# A nanobody against the loops and strands of a DNA-binding protein

The surface that this nanobody covers on its target, a DNA-binding protein, joins the N-terminal loop, a hydrophobic patch on the strands, and a lysine-bearing loop that runs into a short helix.

Target sequence: MYNKIYERKEFMIFQVREGYIVYNAKKSFQEGHTHLKHFEAAKTAIDLVIRKKIPKSTHGYYLTSLIRLSEDDGYINKIKELMESRAQKGKKDKYYNSRNKS

Starting nanobody: EVQLVESGGGLVQPGGSLTLSCAASGSTFTILSMAWYRQAPGKKRELVAGISRSGGTNYMDSVKGRFTISRDNAKNSVYLQMNSLRAEDTAVYYCTALVESLSSNTFQEYWGQGTLVTVSS

Backbone model:
């Protein structure tokens, strides 16, 4: 059972025992919700999705949360490209570190 | 209180079709989202398809192009059209809904009892 504590356009925030559920009601619940620990992070996620802004530095889980909350293909694709770029950089860093082991 | 009732399961040959239905009943509610899950013997329950109040849909990869979810908001019902059925689609199918109770101003997920789909020659 969830208590709605915030609503802005199609977005809702439900308070749960260990954090918050953020849901975009234009998507199915299973596809369009995410869990965040802090209320201010949940509100910021809604604002970023509405304004189509991508934060400069954040964790991959938060980026995935923005994708799940969005129905805008352009915004989603920009976030996916950022995540792919970070993954390719990570592979290069891992490769060079293993070569310096000797 | 909301009750979900599934129907339409049965025995069908590979390549065949079935339509599952799920109707929500009760007083003073709004349905935000509906979905179908399935569980085969010895396997974990898995999401098959979901649909929002406005008709936004999602599907698991193995059923894309074969299954279609739809809903009729006036009847508080969701449907799953299953075409090109395969033995691997054999499972108990469950309807679920995210429901707003207007009398308690709360949200809750409800589940049906399930309907069996058997795909066998």
């Amino acid at each position: 059972m969830y208590n709605k504590i915030y609503e802005r356009k199609e977005f809702m925030i439900f308070q749960v025992r260990e954090g918050y559920i953020v849901y975009n009601a234009k998507k199915s619940f299973q596809e369009g919700h995410t869990h965040l620990k802090h209320f201010e992070a949940a509100k910021t996620a809604i604002d970023l999705v509405i304004r189509k802004k991508i934060p400069k530095s954040t964790h991959g889980y938060y980026l995935t949360s923005l994708i799940r909350l969005s129905e805008d293909d352009g915004y989603i694709n920009k976030i996916k490209e950022l995540m792919e770029s970070r993954a390719q950089k990570g592979k290069k860093d891992k490769y060079y570190n293993s070569r310096n082991k000797s | 209180e909301v009750q979900l009732v599934e129907s339409g399961g049965g025995l069908v040959q590979p390549g065949g079709s079935l339509t599952l239905s799920c109707a929500a009943s009760g007083s003073t509610f709004t349905i935000l989202s509906m979905a179908w899950y399935r569980q085969a013997p010895g396997k974990k329950r898995e999401l098959v398809a979901g649909i929002s109040r406005s008709g936004g849909t999602n599907y698991m990869d193995s059923v894309k192009g074969r299954f279609t979810i739809s809903r009729d908001n006036a009847k508080n019902s969701v449907y799953l059209q299953m075409n090109s059925l395969r033995a691997e689609d054999t499972a108990v199918y469950y309807c679920t809904a995210l429901v707003e109770s207007l009398s308690s101003n709360t949200f809750q997920e409800y589940w049906g009892q399930g309907t069996l789909v058997t795909v066998s020659s």

Residues are numbered sequentially along each chain, not by an antibody scheme. Every structure and effect described here is computed, and none rests on a binding measurement.

At the start, binder L32, L98 and F107 share the patch formed by target Y2, M12, F14, Y23 and F29. Binder S33, S52 and N58 follow the target from K26 to E31, while framework residues Y37 and L47 lie against target Q30. Each mutant is compared with its parent sequence, the best design up to that point.

## CDR1 and CDR2 along the lysine loop

S33→D + G56→R + S101→P ranks far lower than the starting design. In the parent, binder S33 rests on target S28 and F29 and hydrogen-bonds to the F29 backbone, whereas G56 and S101 make little or no contact. The mutant cannot be placed reliably. One possible cause is that a charged aspartate cannot donate a hydrogen bond as a serine hydroxyl can.

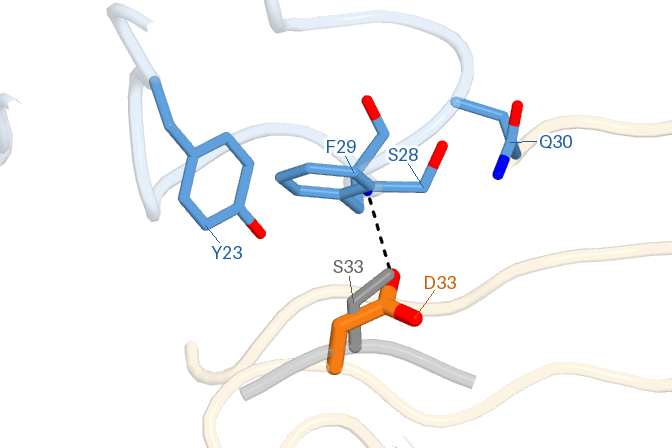
Binder S33→D beside target Y23, S28, F29 and Q30, with the old side chain gray, the new one orange and the target's residues blue. These views use one predicted model apiece and draw its polar contacts as dashes; the description keeps to bonds found in a majority of the models.

For G50→R + S54→G, predicted affinity is much lower. Binder G50 only grazes target S28, as S54 does target K26, and no dependable binding mode emerges once both are changed. Arginine may need more room than the glycine site offers.

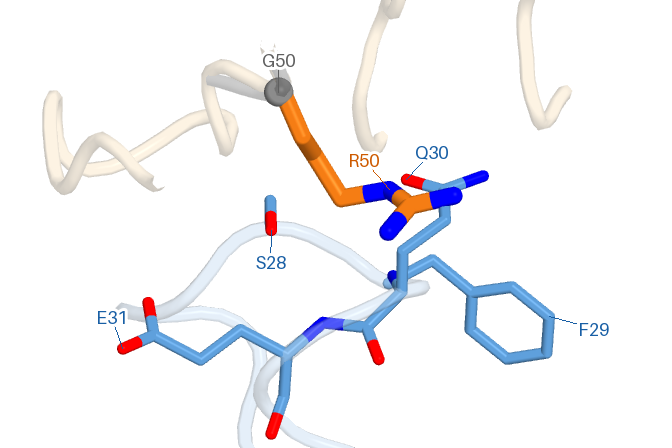
Binder G50→R, overlaid on the parent's pose, near target S28, F29, Q30 and E31.

T28→N + S52→T + G56→R is computed to be strongly unfavorable. Binder T28 has no stable partner, but S52 hydrogen-bonds to the backbone of target K26 and lies against K26 and K27. Threonine's extra methyl group could crowd this loop, although the mutant's placement is too uncertain to show it.

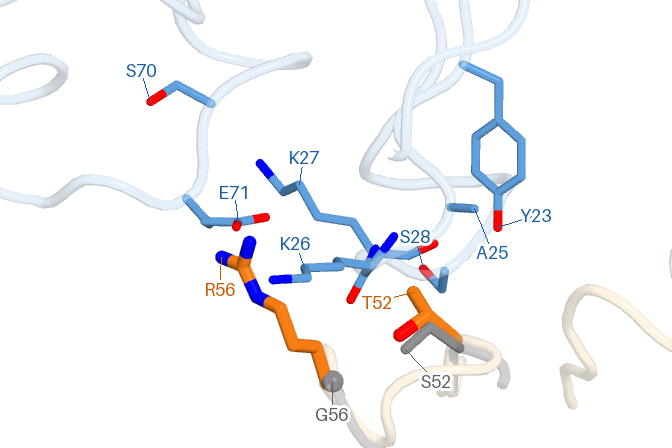
Binder S52→T + G56→R, overlaid on the parent's pose, near target K26, K27, S28 and E71.

## The aromatic patch and the helix beside it

With G56→R + L98→F, predicted affinity is higher, and this mutant becomes the parent sequence. Binder F98 keeps leucine's contacts with target Y23 and F29 and also reaches Y2 and F14, as suits a broad ring among aromatic neighbors. Binder R56 forms a salt bridge with target E31 and lies against E71 and K27, despite the lysine's like charge. Binder L32 loosens from target Y23, and binder S52 from target K26. Either change could supply the gain, but the earlier mutants show that R56 does not guarantee one.

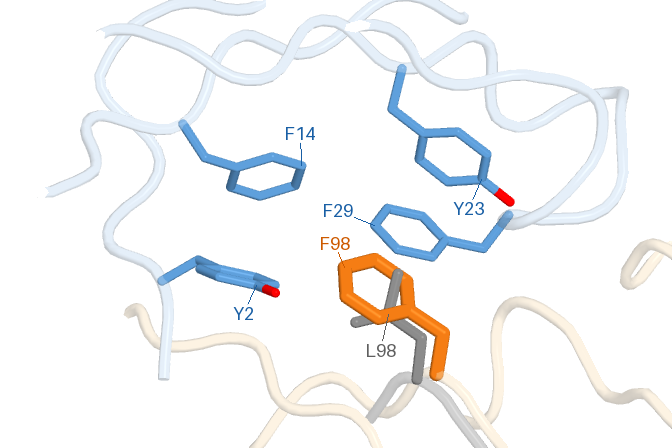
Binder L98→F among target Y2, F14, Y23 and F29.

S52→T + F98→L + S101→D is expected to hurt greatly. It removes the binder ring that spans the aromatic patch, and no convincing complex is modelled. Leucine was compatible with docking in the starting design, so suspicion also falls on the recurring threonine at binder position 52.

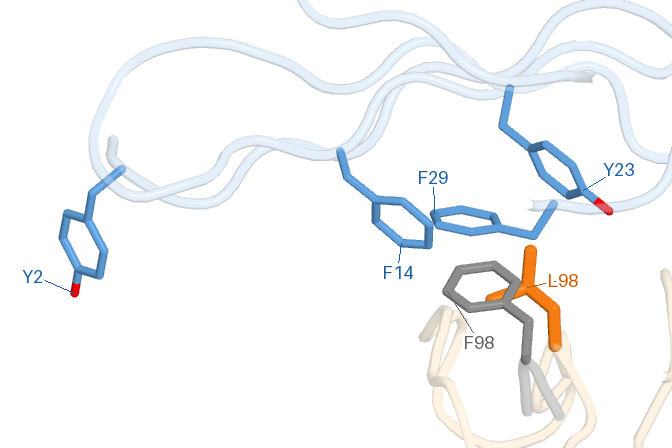
Binder F98→L facing target Y2, F14, Y23 and F29.

The predicted effect of S54→G + N58→T + F98→Y is negative. Binder Y98 hydrogen-bonds to target Q30 and stays on F29, but leaves Y2, F14 and Y23. Its hydroxyl may draw the ring toward a polar partner. Binder T58 lacks asparagine's hydrogen bond to target S28, and G54 makes no lasting contact. Elsewhere, binder F107 slips off target K4 and M12, and gains such as a salt bridge from binder E100 to target K4 apparently do not compensate.

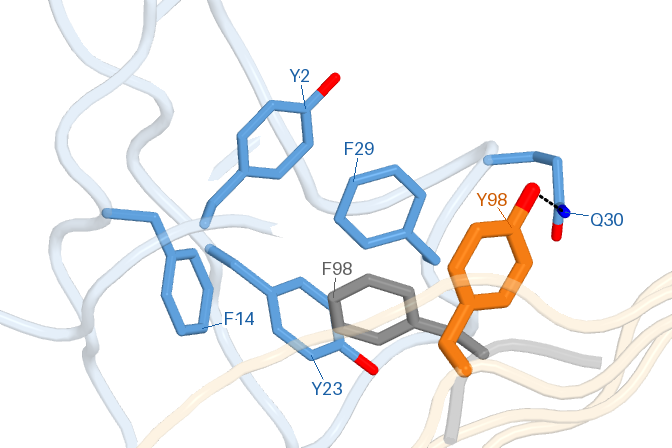
Binder F98→Y with target Y2, F14, Y23, F29 and Q30.

## CDR3 at the target's N-terminus

S33→T + F107→I ranks far below the parent. Binder F107 normally pairs its backbone with that of target Y2 and lays its ring against K4, M12 and F14. Both changes put a β-branched side chain at an established contact, and without a trustworthy model of the complex their effects cannot be separated.

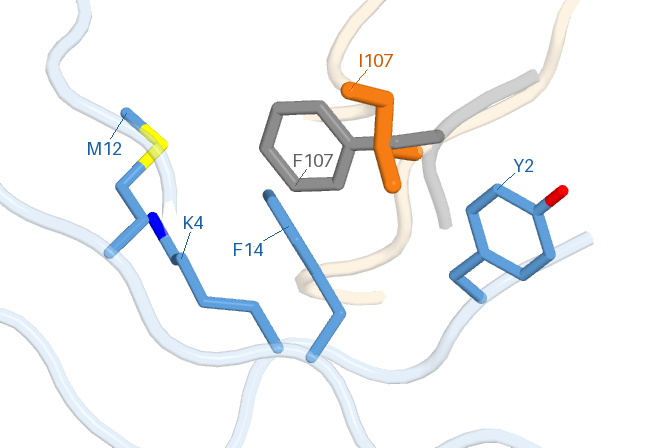
Binder F107→I beside target Y2, K4, M12 and F14.

T106→S + F107→L lowers predicted affinity. Binder S106 still rests on target M1, and L107 preserves the backbone bond to target Y2. The leucine touches target F14 and F29 but gives up K4 and M12, while binder F98 loses target Y2, F14 and Y23. This suggests that the two binder phenylalanines help to position each other.

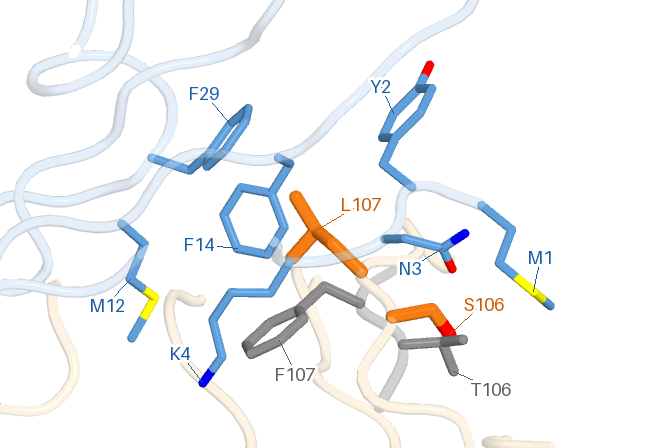
Binder T106→S + F107→L near target M1, Y2, K4, M12, F14 and F29.

## Around the loop and helix

L32→P + S52→A + E109→L is computed to be favorable, and all three changes join R56 and F98 in the parent sequence. Binder A52 stays against target K27 but loses the hydrogen bond to the K26 backbone. Binder L109 trades glutamate's hydrogen bond to target Q30 for glancing contacts, and P32 only brushes target Y23. The contacts do not explain the gain. Proline might stiffen CDR1, or removing polar groups might lower the cost of shedding water.

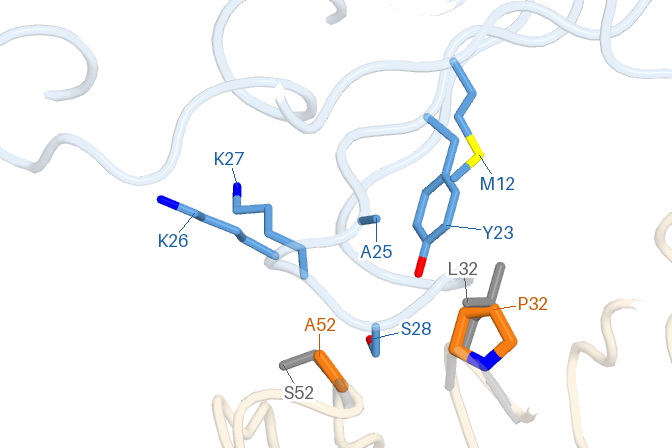
Binder L32→P + S52→A near target M12, Y23, K26 and K27.

G50→D + N58→D + T96→L has a strongly negative predicted effect. Both new aspartates sit near target E31, and the salt bridge from binder R56 to that glutamate disappears. A hydrogen bond to target S28 shifts from binder position 58 to 50, while binder 96 remains marginal. Repulsion between carboxylates is the likely explanation.

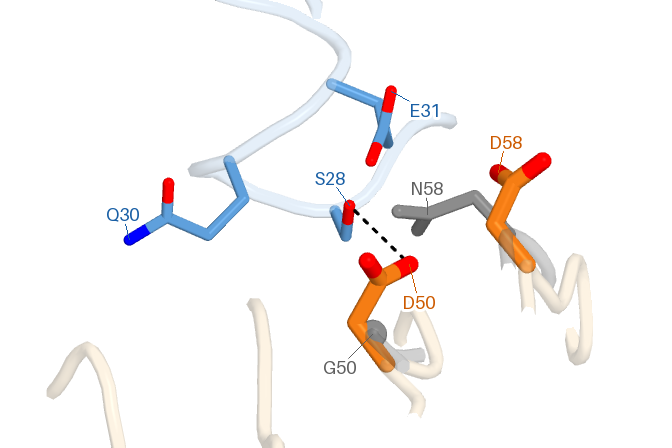
Binder G50→D + N58→D beside target S28, Q30 and E31.

I51→F + A52→L + N105→S ranks lower. The nanobody docks differently: its residue 52 leaves target K27 and skims E81, its S105 makes a backbone hydrogen bond with target K56, and its F51 has no stable partner. Leucine may be too large for the place alanine occupies.

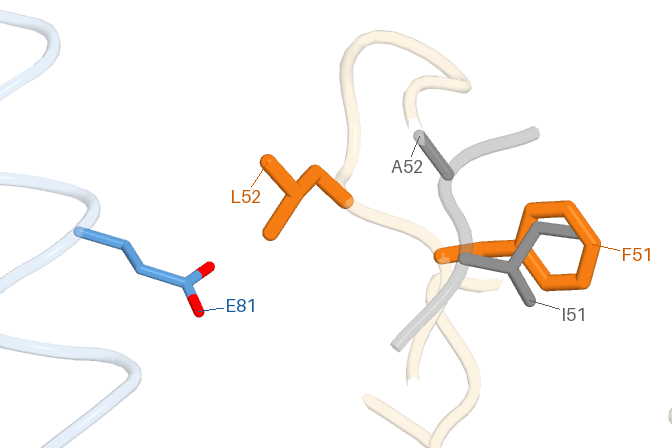
Binder I51→F + A52→L near target E81, with the parent overlaid on the mutant's pose.

Predicted affinity falls sharply with P32→R + R56→S + N58→P. Binder S56 offers target E31 a hydrogen bond in place of a salt bridge and no longer lies along K27. Binder P58 loses the hydrogen bond to target S28, and R32 makes only faint contacts. Binder N105 gains a backbone bond to target K4, but the weakened polar network of CDR2 seems to matter more.

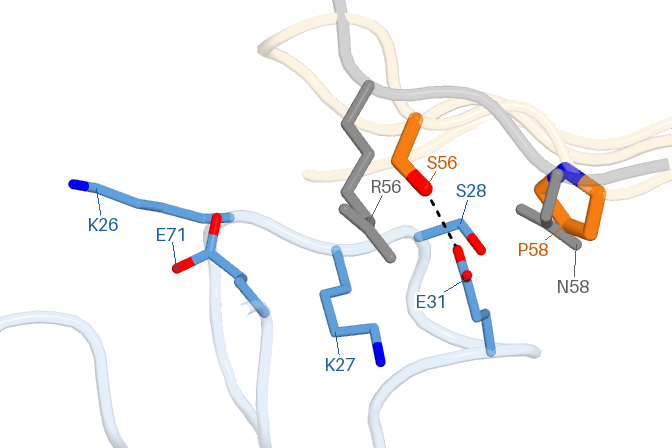
Binder R56→S + N58→P with target K26, K27, S28, E31 and E71.

## The center of the interface and its CDR3 rim

S33→I + T96→S + L109→F is expected to hurt badly. Binder T96 and L109 are peripheral in the parent, whereas S33 fits closely against target S28 and F29. Isoleucine adds bulk there and removes the hydroxyl, which may be why no reliable complex is found.

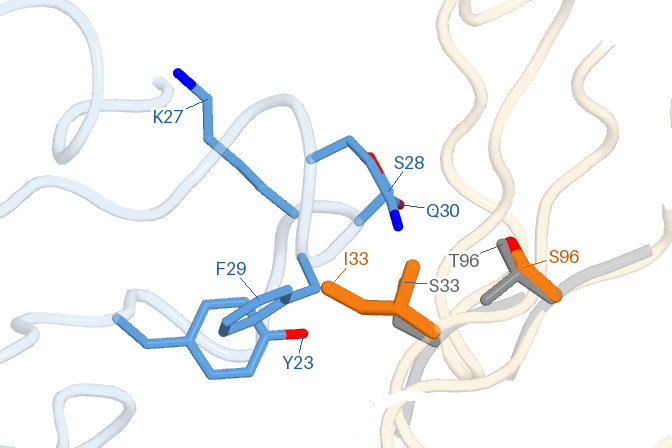
Binder S33→I + T96→S, overlaid on the parent's pose, near target S28, F29 and Q30.

S33→D + F98→D + Q108→G is computed to be highly unfavorable. The mutant's position is unresolved, but the parent's geometry would place one carboxylate among the target's aromatic rings and another by its F29 backbone, both probably costly to bury. Binder Q108 has little contact to lose.

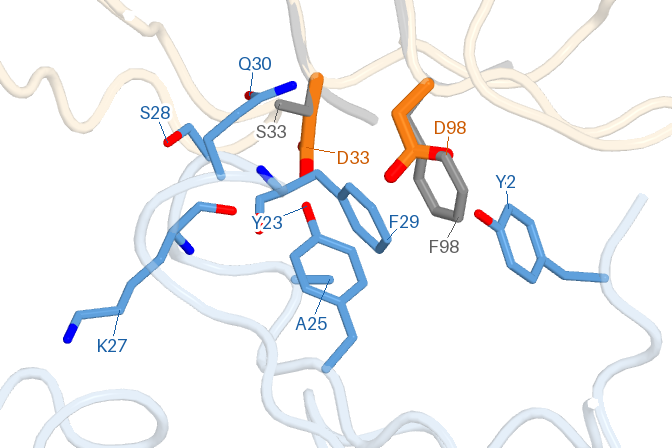
Binder S33→D + F98→D, overlaid on the parent's pose, near target Y2, Y23, S28 and F29.

S101→D + Q108→R ranks about level with the parent, which is retained. Binder 101 still has no steady partner, and R108 skims target M1 and Y2 as glutamine does. These rim positions appear to tolerate charge, so D101 is an unlikely cause of the earlier loss with T52 and L98.

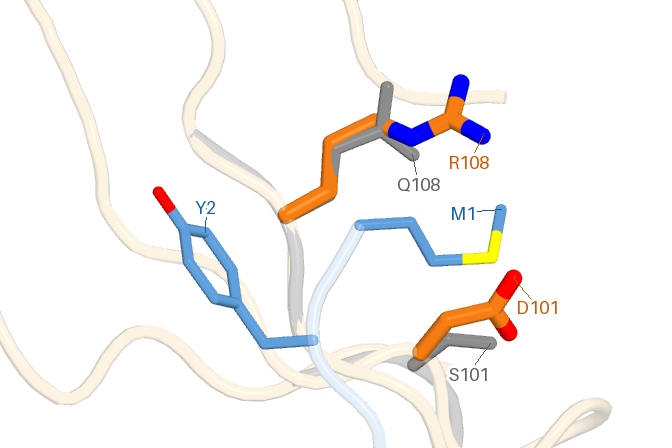
Binder S101→D + Q108→R with target M1 and Y2.

For R56→M + F98→W + F107→R, the predicted effect is large and negative. Methionine cannot keep the salt bridge to target E31, tryptophan may overfill the aromatic patch, and arginine would bring a positive charge toward target K4, M12 and F14. No credible complex is available to distinguish these explanations.

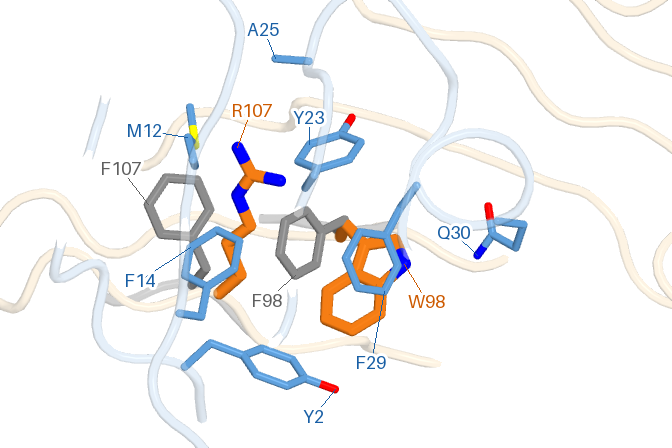
Binder F98→W + F107→R, overlaid on the parent's pose, among target Y2, M12, F14, Y23 and F29.

A52→Y + F107→S ranks far lower. It puts a large ring where alanine fits against target K27 and removes the ring that covers target Y2, K4, M12 and F14. Either change could account for the lack of a well-defined binding mode.

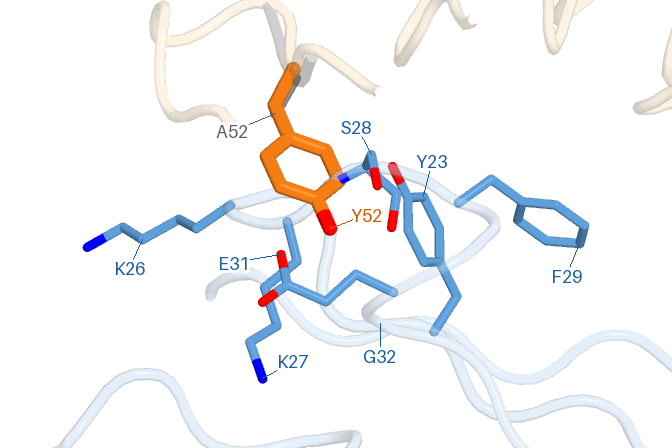
Binder A52→Y, overlaid on the parent's pose, near target K26, K27, S28 and E31.

## The whole interface

The best design carries L32→P + S52→A + G56→R + L98→F + E109→L. It ranks far higher than the start, and its interface is modelled with confidence.

Final nanobody: EVQLVESGGGLVQPGGSLTLSCAASGSTFTIPSMAWYRQAPGKKRELVAGIARSGRTNYMDSVKGRFTISRDNAKNSVYLQMNSLRAEDTAVYYCTAFVESLSSNTFQLYWGQGTLVTVSS

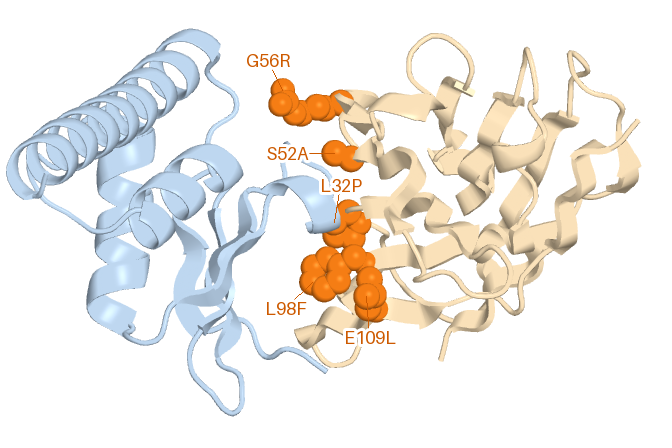
The final complex, with the target pale blue, the binder pale orange and the side chains that differ from the start as orange spheres.

Because every mutant combines changes, preferences at single positions remain inferences. The predictions favor phenylalanine at binder positions 98 and 107, together covering the hydrophobic patch, with the backbone of 107 bonded to target Y2. Along the loop and helix they favor binder S33 against the target F29 backbone, binder N58 bonded to target S28, and binder R56 paired with target E31. Small residues suit the binder sites between them: glycine at 50, and alanine or serine at 52. Framework Y37 and L47 support target Q30 but are untested.

The predictions argue against bulky or branched side chains at binder 33 and 52, acidic groups near target E31, and replacing either phenylalanine, even with a close relative. Binder 101 and 108, on the rim, appear to leave room for variation.